# Reading a nanobody's interface with FlaF

The target is the flagellar biosynthesis regulatory protein FlaF from Hyphomicrobiales: MRSAAQAYKNVSRQTSSPRELEASLLLQAAARLQAVQENWDSDNGARAKLDDALLYNRKLWSVFVGDMADASHPMPRELRQNFLNIGLFVMNHTVTVMSNPQPERLGSLININREIAAGLLGRA

The starting binder is a nanobody (VHH): QVQLQESGGGLVQPGGSLRLSCTASESNAFVYIMGWYRQISGKERELVARINIGDGSADYSDSVKGRFTITRDNTKNTVYLQMNSLKRGDTAVYYCNAEALGRSRELDIWGQGTQVTVSS

Predicted structure:
């Protein structure tokens, strides 16, 4: 028999919308990038922290891109295409930042994640 | 599909230590939480510890606070549970768990479990 903690965990996930989870993950990835931006010059691990934050964000977006490329996805086609175009920008821009790191180059990734999260939550 | 590979269980004396590890296979799913649950014989499976992969924040059950520590190594897709000051009551099957975002849905992935036995 499953534990009470497991039953509670399963109920919580079943009542959360995928949009709420996706938004929270986007905001978490943005927060990691912002922390790197704000602490750009402050410690010896800065490049490793940058690469980790960028790759975390890129992996998240690769999942979204794969999901949105599926024609059976319930989101309307126009919105799916817009999301796919943004995801391709994120992929390409991540490579650019890793090749030539500058703190201001993180801004577009942070803003994109925040804007998409707001849209998923109906706040846009 | 995400698969979890656990290691590190075994037999240990009271007061001893063990370190469990769990590695998530590379996949098209985004793993965002990993952790450990345990099932003590005759009882329901219960949370032991879990860690947010993104920010490293961790939660512990009251029964293990101060004795167990969960950590992550994102470069290896691995989490570790350091178990110190083990007691006979910690004897259980320990299960690695991962929560992931997959194609338009939440995924809940479980390892096969590893036995930890605390006995003199």
């Amino acid at each position: 028999m499953r534990s009470a903690a497991q039953a509670y965990k399963n109920v919580s996930r079943q009542t959360s919308s995928p949009r709420e989870l996706e938004a929270s993950l986007l905001l978490q990835a943005a927060a990691r990038l912002q922390a790197v931006q704000e602490n750009w010059d402050s410690d010896n691990g800065a490049r490793a922290k940058l690469d980790d934050a960028l790759l975390y964000n890129r992996k998240l977006w690769s999942v979204f891109v794969g999901d949105m490329a599926d024609a059976s996805h319930p989101m309307p086609r126009e919105l799916r295409q817009n999301f796919l175009n943004i995801g391709l920008f994120v992929m390409n821009h991540t490579v650019t930042v890793m090749s030539n790191p500058q703190p201001e180059r993180l801004g577009s990734l942070i803003n994109i994640n925040r804007e998409i999260a707001a849209g998923l939550l109906g706040r846009a | 599909q995400v698969q979890l590979q656990e290691s590190g269980g075994g037999l240990v004396q009271p007061g001893g230590s063990l370190r469990l590890s769990c590695t998530a296979s590379e996949s098209n799913a985004f793993v965002y939480i990993m952790g450990w649950y345990r099932q003590i014989s005759g009882k329901e499976r219960e949370l032991v510890a879990r860690i947010n992969i993104g920010d490293g924040s961790a939660d512990y059950s009251d029964s293990v606070k101060g004795r167990f520590t969960i950590t992550r190594d994102n470069t290896k897709n691995t989490v570790y549970l350091q178990m110190n000051s083990l007691k006979r009551g910690d004897t259980a099957v320990y299960y690695c768990n991962a929560e992931a975002l997959g194609r338009s849905r939440e995924l809940d992935i479980w390892g096969q479990g590893t036995q930890v036995t605390v006995s003199s």

The site is mostly helical, with hydrophobic FlaF residues such as Leu21, Leu25 and Leu60 among charged ones such as Arg13, Arg32, Lys59 and Asp67. Numbering runs sequentially along each chain, without an antibody scheme, and substitutions always refer to the binder. Every structure and outcome here is a computed prediction, with no binding measured. Each variant is made from, and compared with, the baseline, meaning the best design so far.

## 1. Positions 54 and 99

What do p.Gly54Ser in CDR2 and p.Glu99Phe in CDR3 do? The variant is predicted to bind more weakly, so the baseline stays. Ser54 keeps the backbone hydrogen bond to FlaF Arg32 and adds packing against its Tyr56. Phe99, however, gives up the glutamate's salt bridges to FlaF Lys9 and Arg13, and binder Ser104 loses a hydrogen bond to FlaF Asp67. These polar losses may outweigh the added packing.

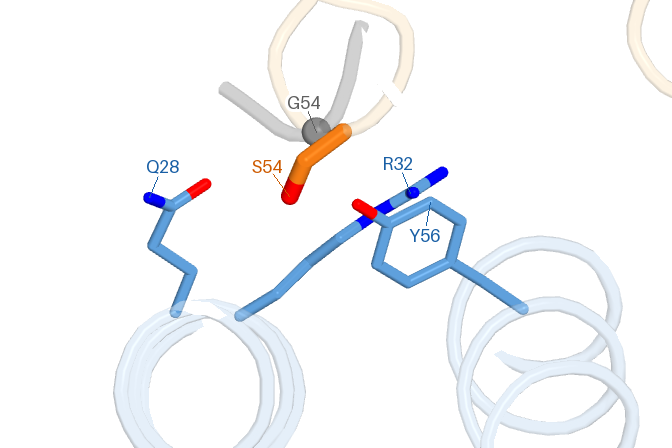
The p.Gly54Ser substitution (old side chain gray, new orange) with FlaF Gln28, Arg32 and Tyr56 (blue). The close-ups each come from a single predicted structure, whose polar contacts are dashed; the discussion ignores those that don't recur across predictions.

## 2. Positions 28 and 104

How do two tyrosines fare, p.Asn28Tyr in CDR1 and p.Ser104Tyr in CDR3? Predicted binding is far weaker, and the baseline holds. Asn28 only grazes FlaF Lys59 and Val63, whereas Ser104 hydrogen-bonds to FlaF Asp67. The variant has no reliable pose, so crowding by either ring is only a guess.

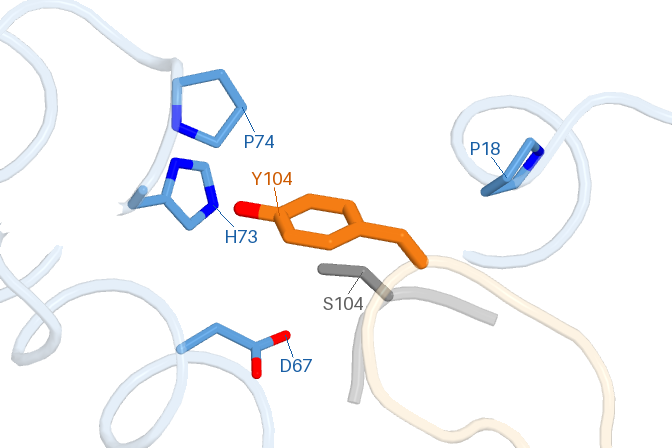
The p.Ser104Tyr substitution with FlaF Pro18, Asp67, His73 and Pro74.

## 3. Positions 27 and 104

What follows from p.Ser27Arg in CDR1 with p.Ser104Ala? Predicted binding is essentially unchanged, and neither is kept. Position 27 loses its backbone hydrogen bond to FlaF Lys59, and Ala104 loses the bonds to FlaF Asp67. The pose shifts, and binder Glu26 gains a salt bridge to that lysine, perhaps compensating, though binder Arg72 nears the like-charged FlaF Arg32.

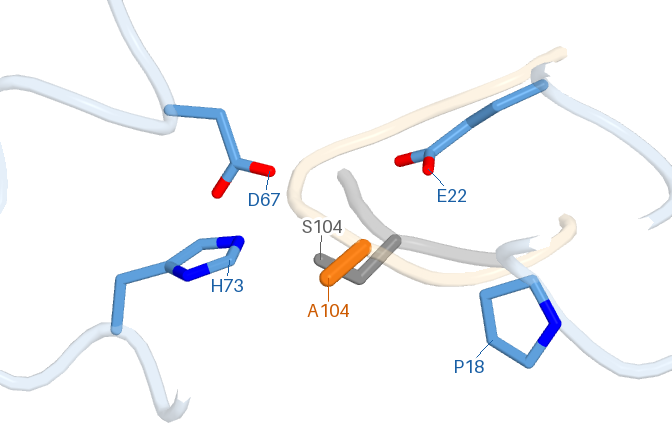
The p.Ser104Ala substitution with FlaF Pro18, Glu22, Asp67 and His73.

## 4. Positions 30 and 106

What about p.Phe30Leu in CDR1 and p.Glu106Ser in CDR3? This pair is predicted to bind more tightly and becomes the baseline. Leu30 still rests against FlaF Tyr56, Lys59 and Leu60, though no longer Leu25, while Ser106 surrenders the salt bridge to FlaF Arg13.

The gain may come from a shifted pose, in which binder framework residues Arg72 and Asn74 make a salt bridge and a hydrogen bond, respectively, to FlaF Asp52. This also brings Arg72 near the positive FlaF Arg32.

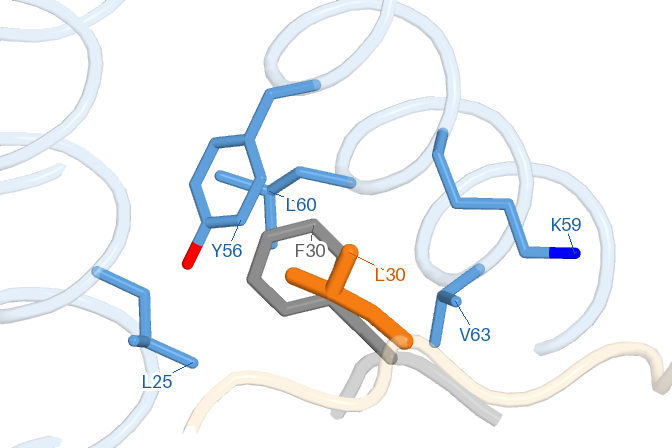
The p.Phe30Leu substitution with FlaF Leu25, Tyr56, Lys59, Leu60 and Val63.

## 5. Positions 54 and 106

Where do p.Gly54Asn and p.Ser106Arg lead? Tighter binding is predicted, and both enter the baseline. Asn54 retains the backbone bond to FlaF Arg32, packs against that arginine and Tyr56, and hydrogen-bonds to the backbone of FlaF Gln28. Arg106 lies against FlaF Leu21, which serine hardly reaches. The pose moves again, and either side chain's added reach could explain the gain.

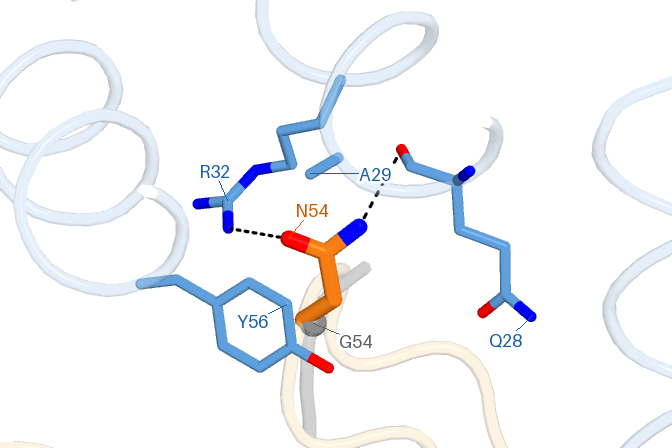
The p.Gly54Asn substitution with FlaF Gln28, Ala29, Arg32 and Tyr56.

## 6. Positions 32 and 54

How does p.Tyr32Ile in CDR1 combine with p.Asn54Tyr? The design is predicted to bind much more weakly, and both are dropped. No dependable pose emerges. Isoleucine may cover FlaF Leu21 and Leu25 less well than the binder's Tyr32, or a ring at 54 may not fit where asparagine bonds to FlaF's backbone.

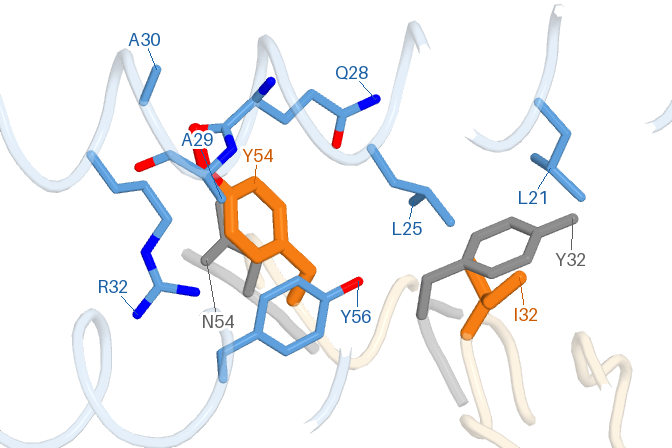
The p.Asn54Tyr and p.Tyr32Ile substitutions with FlaF Leu21, Leu25, Gln28, Ala29, Ala30, Arg32 and Tyr56.

## 7. Positions 30 and 31

What happens with p.Leu30Asp and p.Val31Trp, both in CDR1? Predicted binding falls steeply, leaving the baseline in place. The pose is uncertain, but burying a charge where Leu30 meets FlaF Tyr56 and Leu60 would plausibly be costly. Tryptophan also adds bulk where Val31 just brushes the same tyrosine.

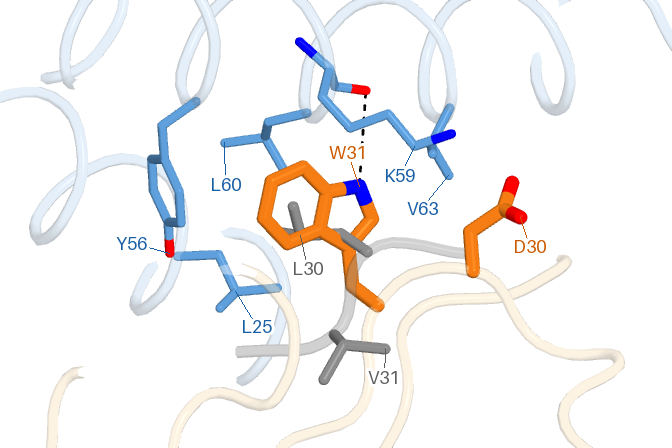
The p.Leu30Asp and p.Val31Trp substitutions with FlaF Leu25, Tyr56, Lys59, Leu60 and Val63.

## 8. Positions 28 and 104

What comes of p.Asn28Asp with p.Ser104Ile? Much weaker binding is predicted, so neither stays. Asp28 is as peripheral as asparagine, but Ile104 cannot make the serine's hydrogen bonds, now to FlaF Glu22 and Asp67. Binder Leu101 also loses its packing against FlaF Leu21 and Glu22, although Asn54 gains some against FlaF Gln28. Since a variant carrying Ala104 holds level, bulk may matter more here than the missing hydroxyl.

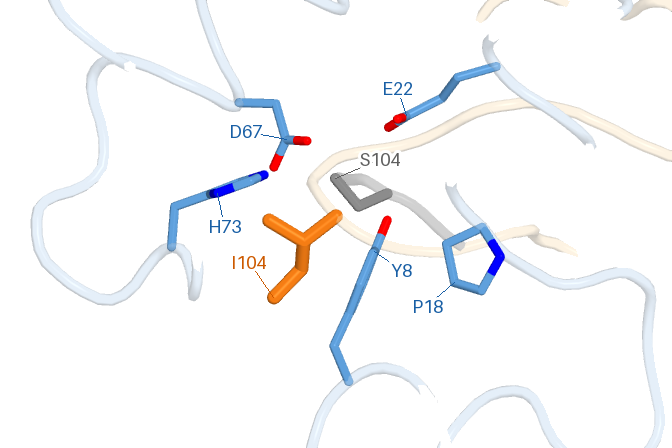
The p.Ser104Ile substitution with FlaF Tyr8, Pro18, Glu22, Asp67 and His73.

## 9. Positions 103 and 105

How does CDR3 respond to p.Arg103Leu and p.Arg105Leu? The variant is predicted to bind far more weakly and is set aside. Its pose is unresolved, and the old contacts explain little: Arg103 only skims FlaF Val63 and Asp67, and Arg105 has no consistent partner. Positive charge near the aspartate may help at a distance.

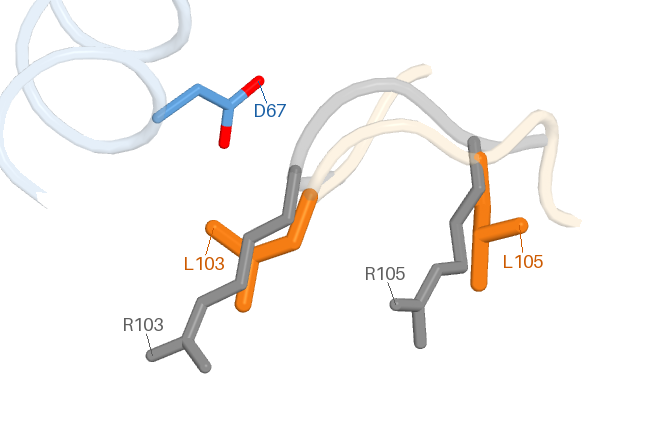
The p.Arg103Leu and p.Arg105Leu substitutions with FlaF Asp67.

## 10. Positions 28 and 102

And what of p.Asn28Lys with p.Gly102Leu in CDR3? The pair is predicted to bind more tightly, and both are carried forward. Lys28 grazes FlaF Lys59 and Val63 just as asparagine does, and Leu102 adds a light touch on that valine. Such small contact changes do not explain the gain.

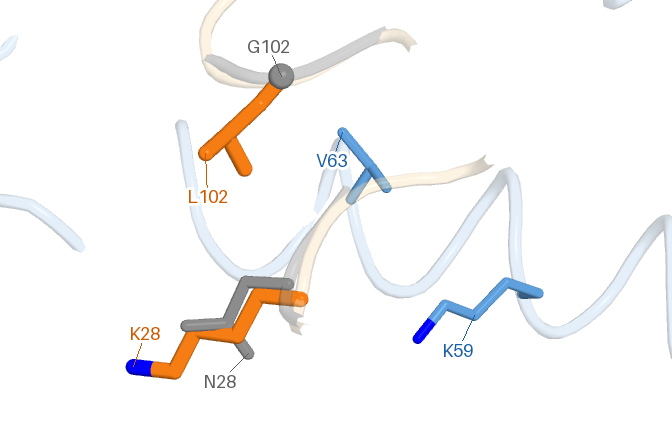
The p.Asn28Lys and p.Gly102Leu substitutions with FlaF Lys59 and Val63.

## 11. Positions 30 and 99

What results from p.Leu30Phe with p.Glu99Val? Predicted binding is much weaker, and the baseline remains. The restored Phe30 reaches further, adding FlaF Leu25 and Val63, yet binder Leu101 loses its packing on that valine and binder Ser27 its bond to FlaF Lys59. Val99 also forfeits the salt bridge to FlaF Arg13. The ring may displace its neighbors, but the two effects cannot be separated.

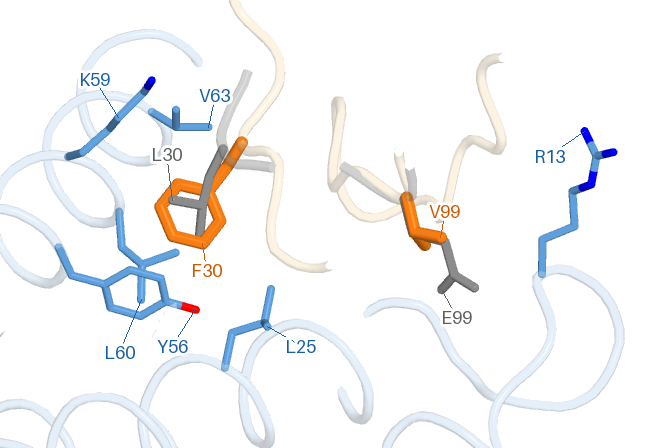
The p.Leu30Phe and p.Glu99Val substitutions with FlaF Arg13, Leu25, Tyr56, Lys59, Leu60 and Val63.

## 12. Positions 99 and 108

What is the effect of p.Glu99Asp and p.Asp108Ser in CDR3? Predicted binding stays about level, and neither is adopted. Both positions lose their salt bridges to FlaF Arg13, so those bridges appear dispensable. Unlike phenylalanine or valine, Asp99 keeps a negative charge near this basic patch, which may be enough.

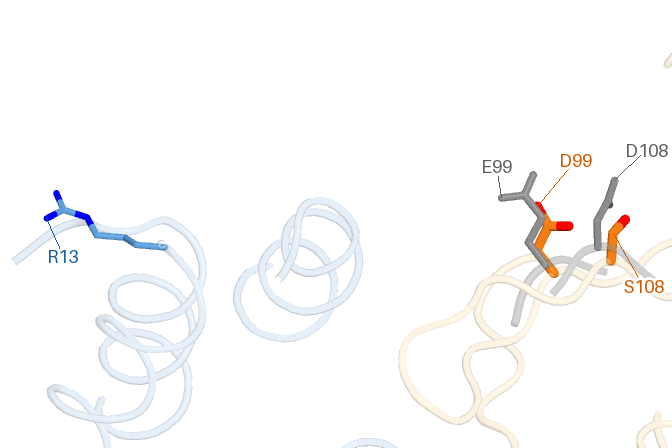
The p.Glu99Asp and p.Asp108Ser substitutions with FlaF Arg13.

## 13. Positions 52 and 106

How do p.Asn52Gln in CDR2 and p.Arg106Leu turn out? Together they are predicted to bind far more weakly, and both are discarded. The variant cannot be placed with confidence. The longer glutamine may disturb the hydrogen bond from binder Asn52 to FlaF Gln28. Arg106 now packs on FlaF Arg13 and Leu21 and, despite the like charge, bonds to that arginine's backbone, which a leucine side chain cannot do.

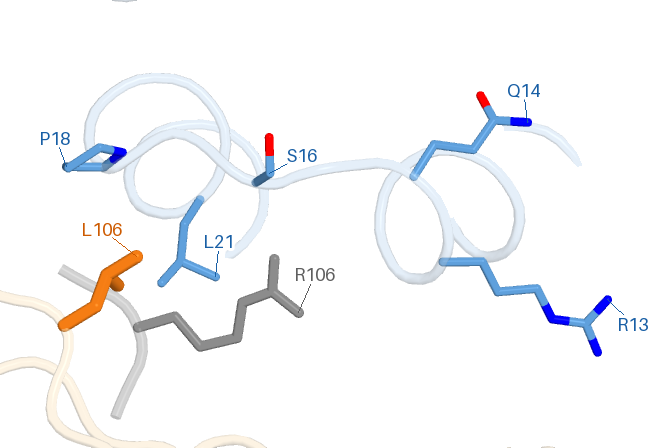
The p.Arg106Leu substitution with FlaF Arg13, Gln14, Ser16, Pro18 and Leu21.

## 14. Positions 30 and 103

Where do p.Leu30Arg and p.Arg103Met take the design? Binding is predicted to weaken sharply, so the baseline stands. With no trustworthy pose, the causes are inferred. Arg30 would bring a positive charge to a largely hydrophobic patch beside FlaF Lys59, and methionine cannot keep the salt bridge Arg103 now makes with FlaF Asp70.

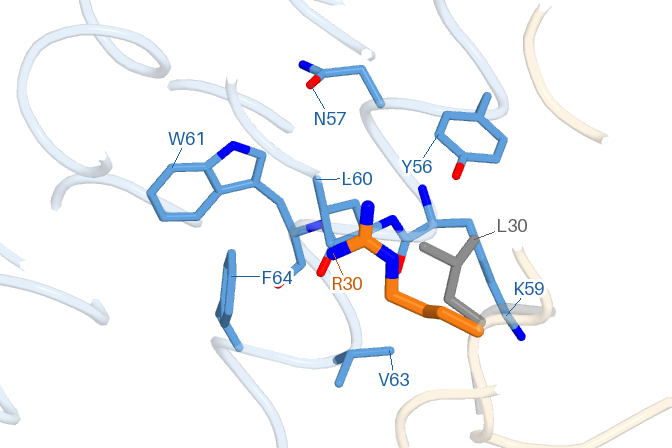
The p.Leu30Arg substitution, overlaid on the baseline pose, with FlaF Tyr56, Asn57, Lys59, Leu60, Trp61, Val63 and Phe64.

## 15. Positions 54 and 108

What do p.Asn54Arg and p.Asp108Asn bring? The prediction is for far weaker binding, and neither is retained. Again the pose is uncertain. Arg54 would put bulk and like charge against FlaF Arg32, while Asn108 cannot form the salt bridge to FlaF Arg13. Because variant 12 tolerates losing that bridge, position 54 is the likelier cause.

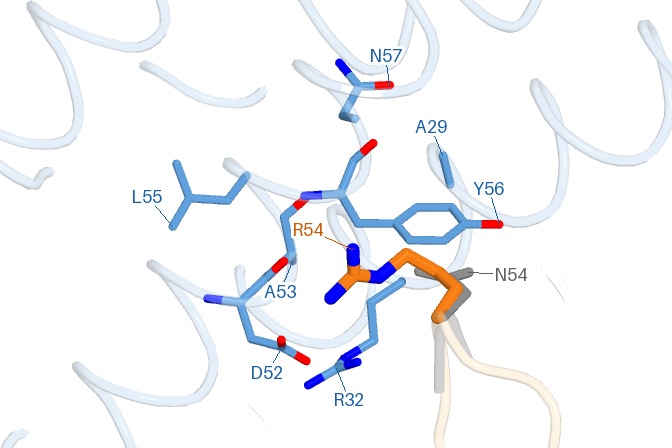
The p.Asn54Arg substitution, overlaid on the baseline pose, with FlaF Ala29, Arg32, Asp52, Ala53, Leu55, Tyr56 and Asn57.

## The resulting design

Variant 10 is the best overall, with a confidently modelled interface, and is predicted to bind far more tightly than the start. It carries p.Asn28Lys, p.Phe30Leu, p.Gly54Asn, p.Gly102Leu and p.Glu106Arg.

Its sequence is: QVQLQESGGGLVQPGGSLRLSCTASESKALVYIMGWYRQISGKERELVARININDGSADYSDSVKGRFTITRDNTKNTVYLQMNSLKRGDTAVYYCNAEALLRSRRLDIWGQGTQVTVSS

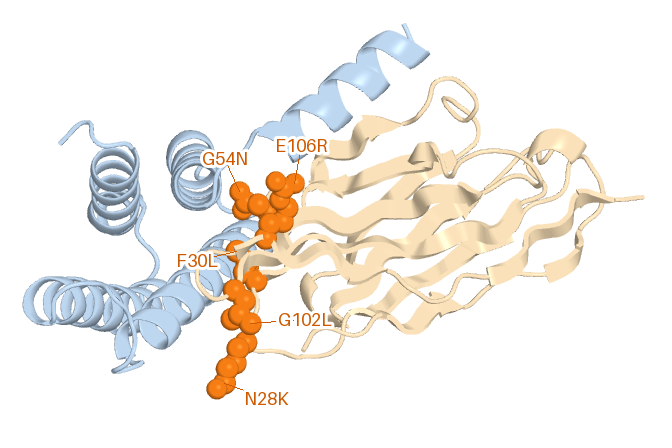
The final complex, with FlaF pale blue, the binder pale orange and side chains that differ from the start as orange spheres.

## What FlaF wants from a binder

The predictions favor a hydrophobic center: binder Leu30 against FlaF Tyr56 and Leu60, Tyr32 over FlaF Leu21 and Leu25, and Leu101 on FlaF Leu25 and Val63. Around it, they favor compact amides at binder positions 52 and 54, bonding to FlaF Gln28, and a pose that brings the framework to FlaF Asp52.

In CDR3, they favor an acid at 99, a small residue at 104, and arginines at 103 and 106, facing FlaF Asp70 and Arg13 respectively. Binder Lys28 and Leu102 are favored as a pair, for unclear reasons.

The predictions argue against charge at binder position 30, bulk at 54 or 104, and hydrophobic replacements at 99, 103 or 106. Since every variant changes two residues, each of these preferences remains an inference.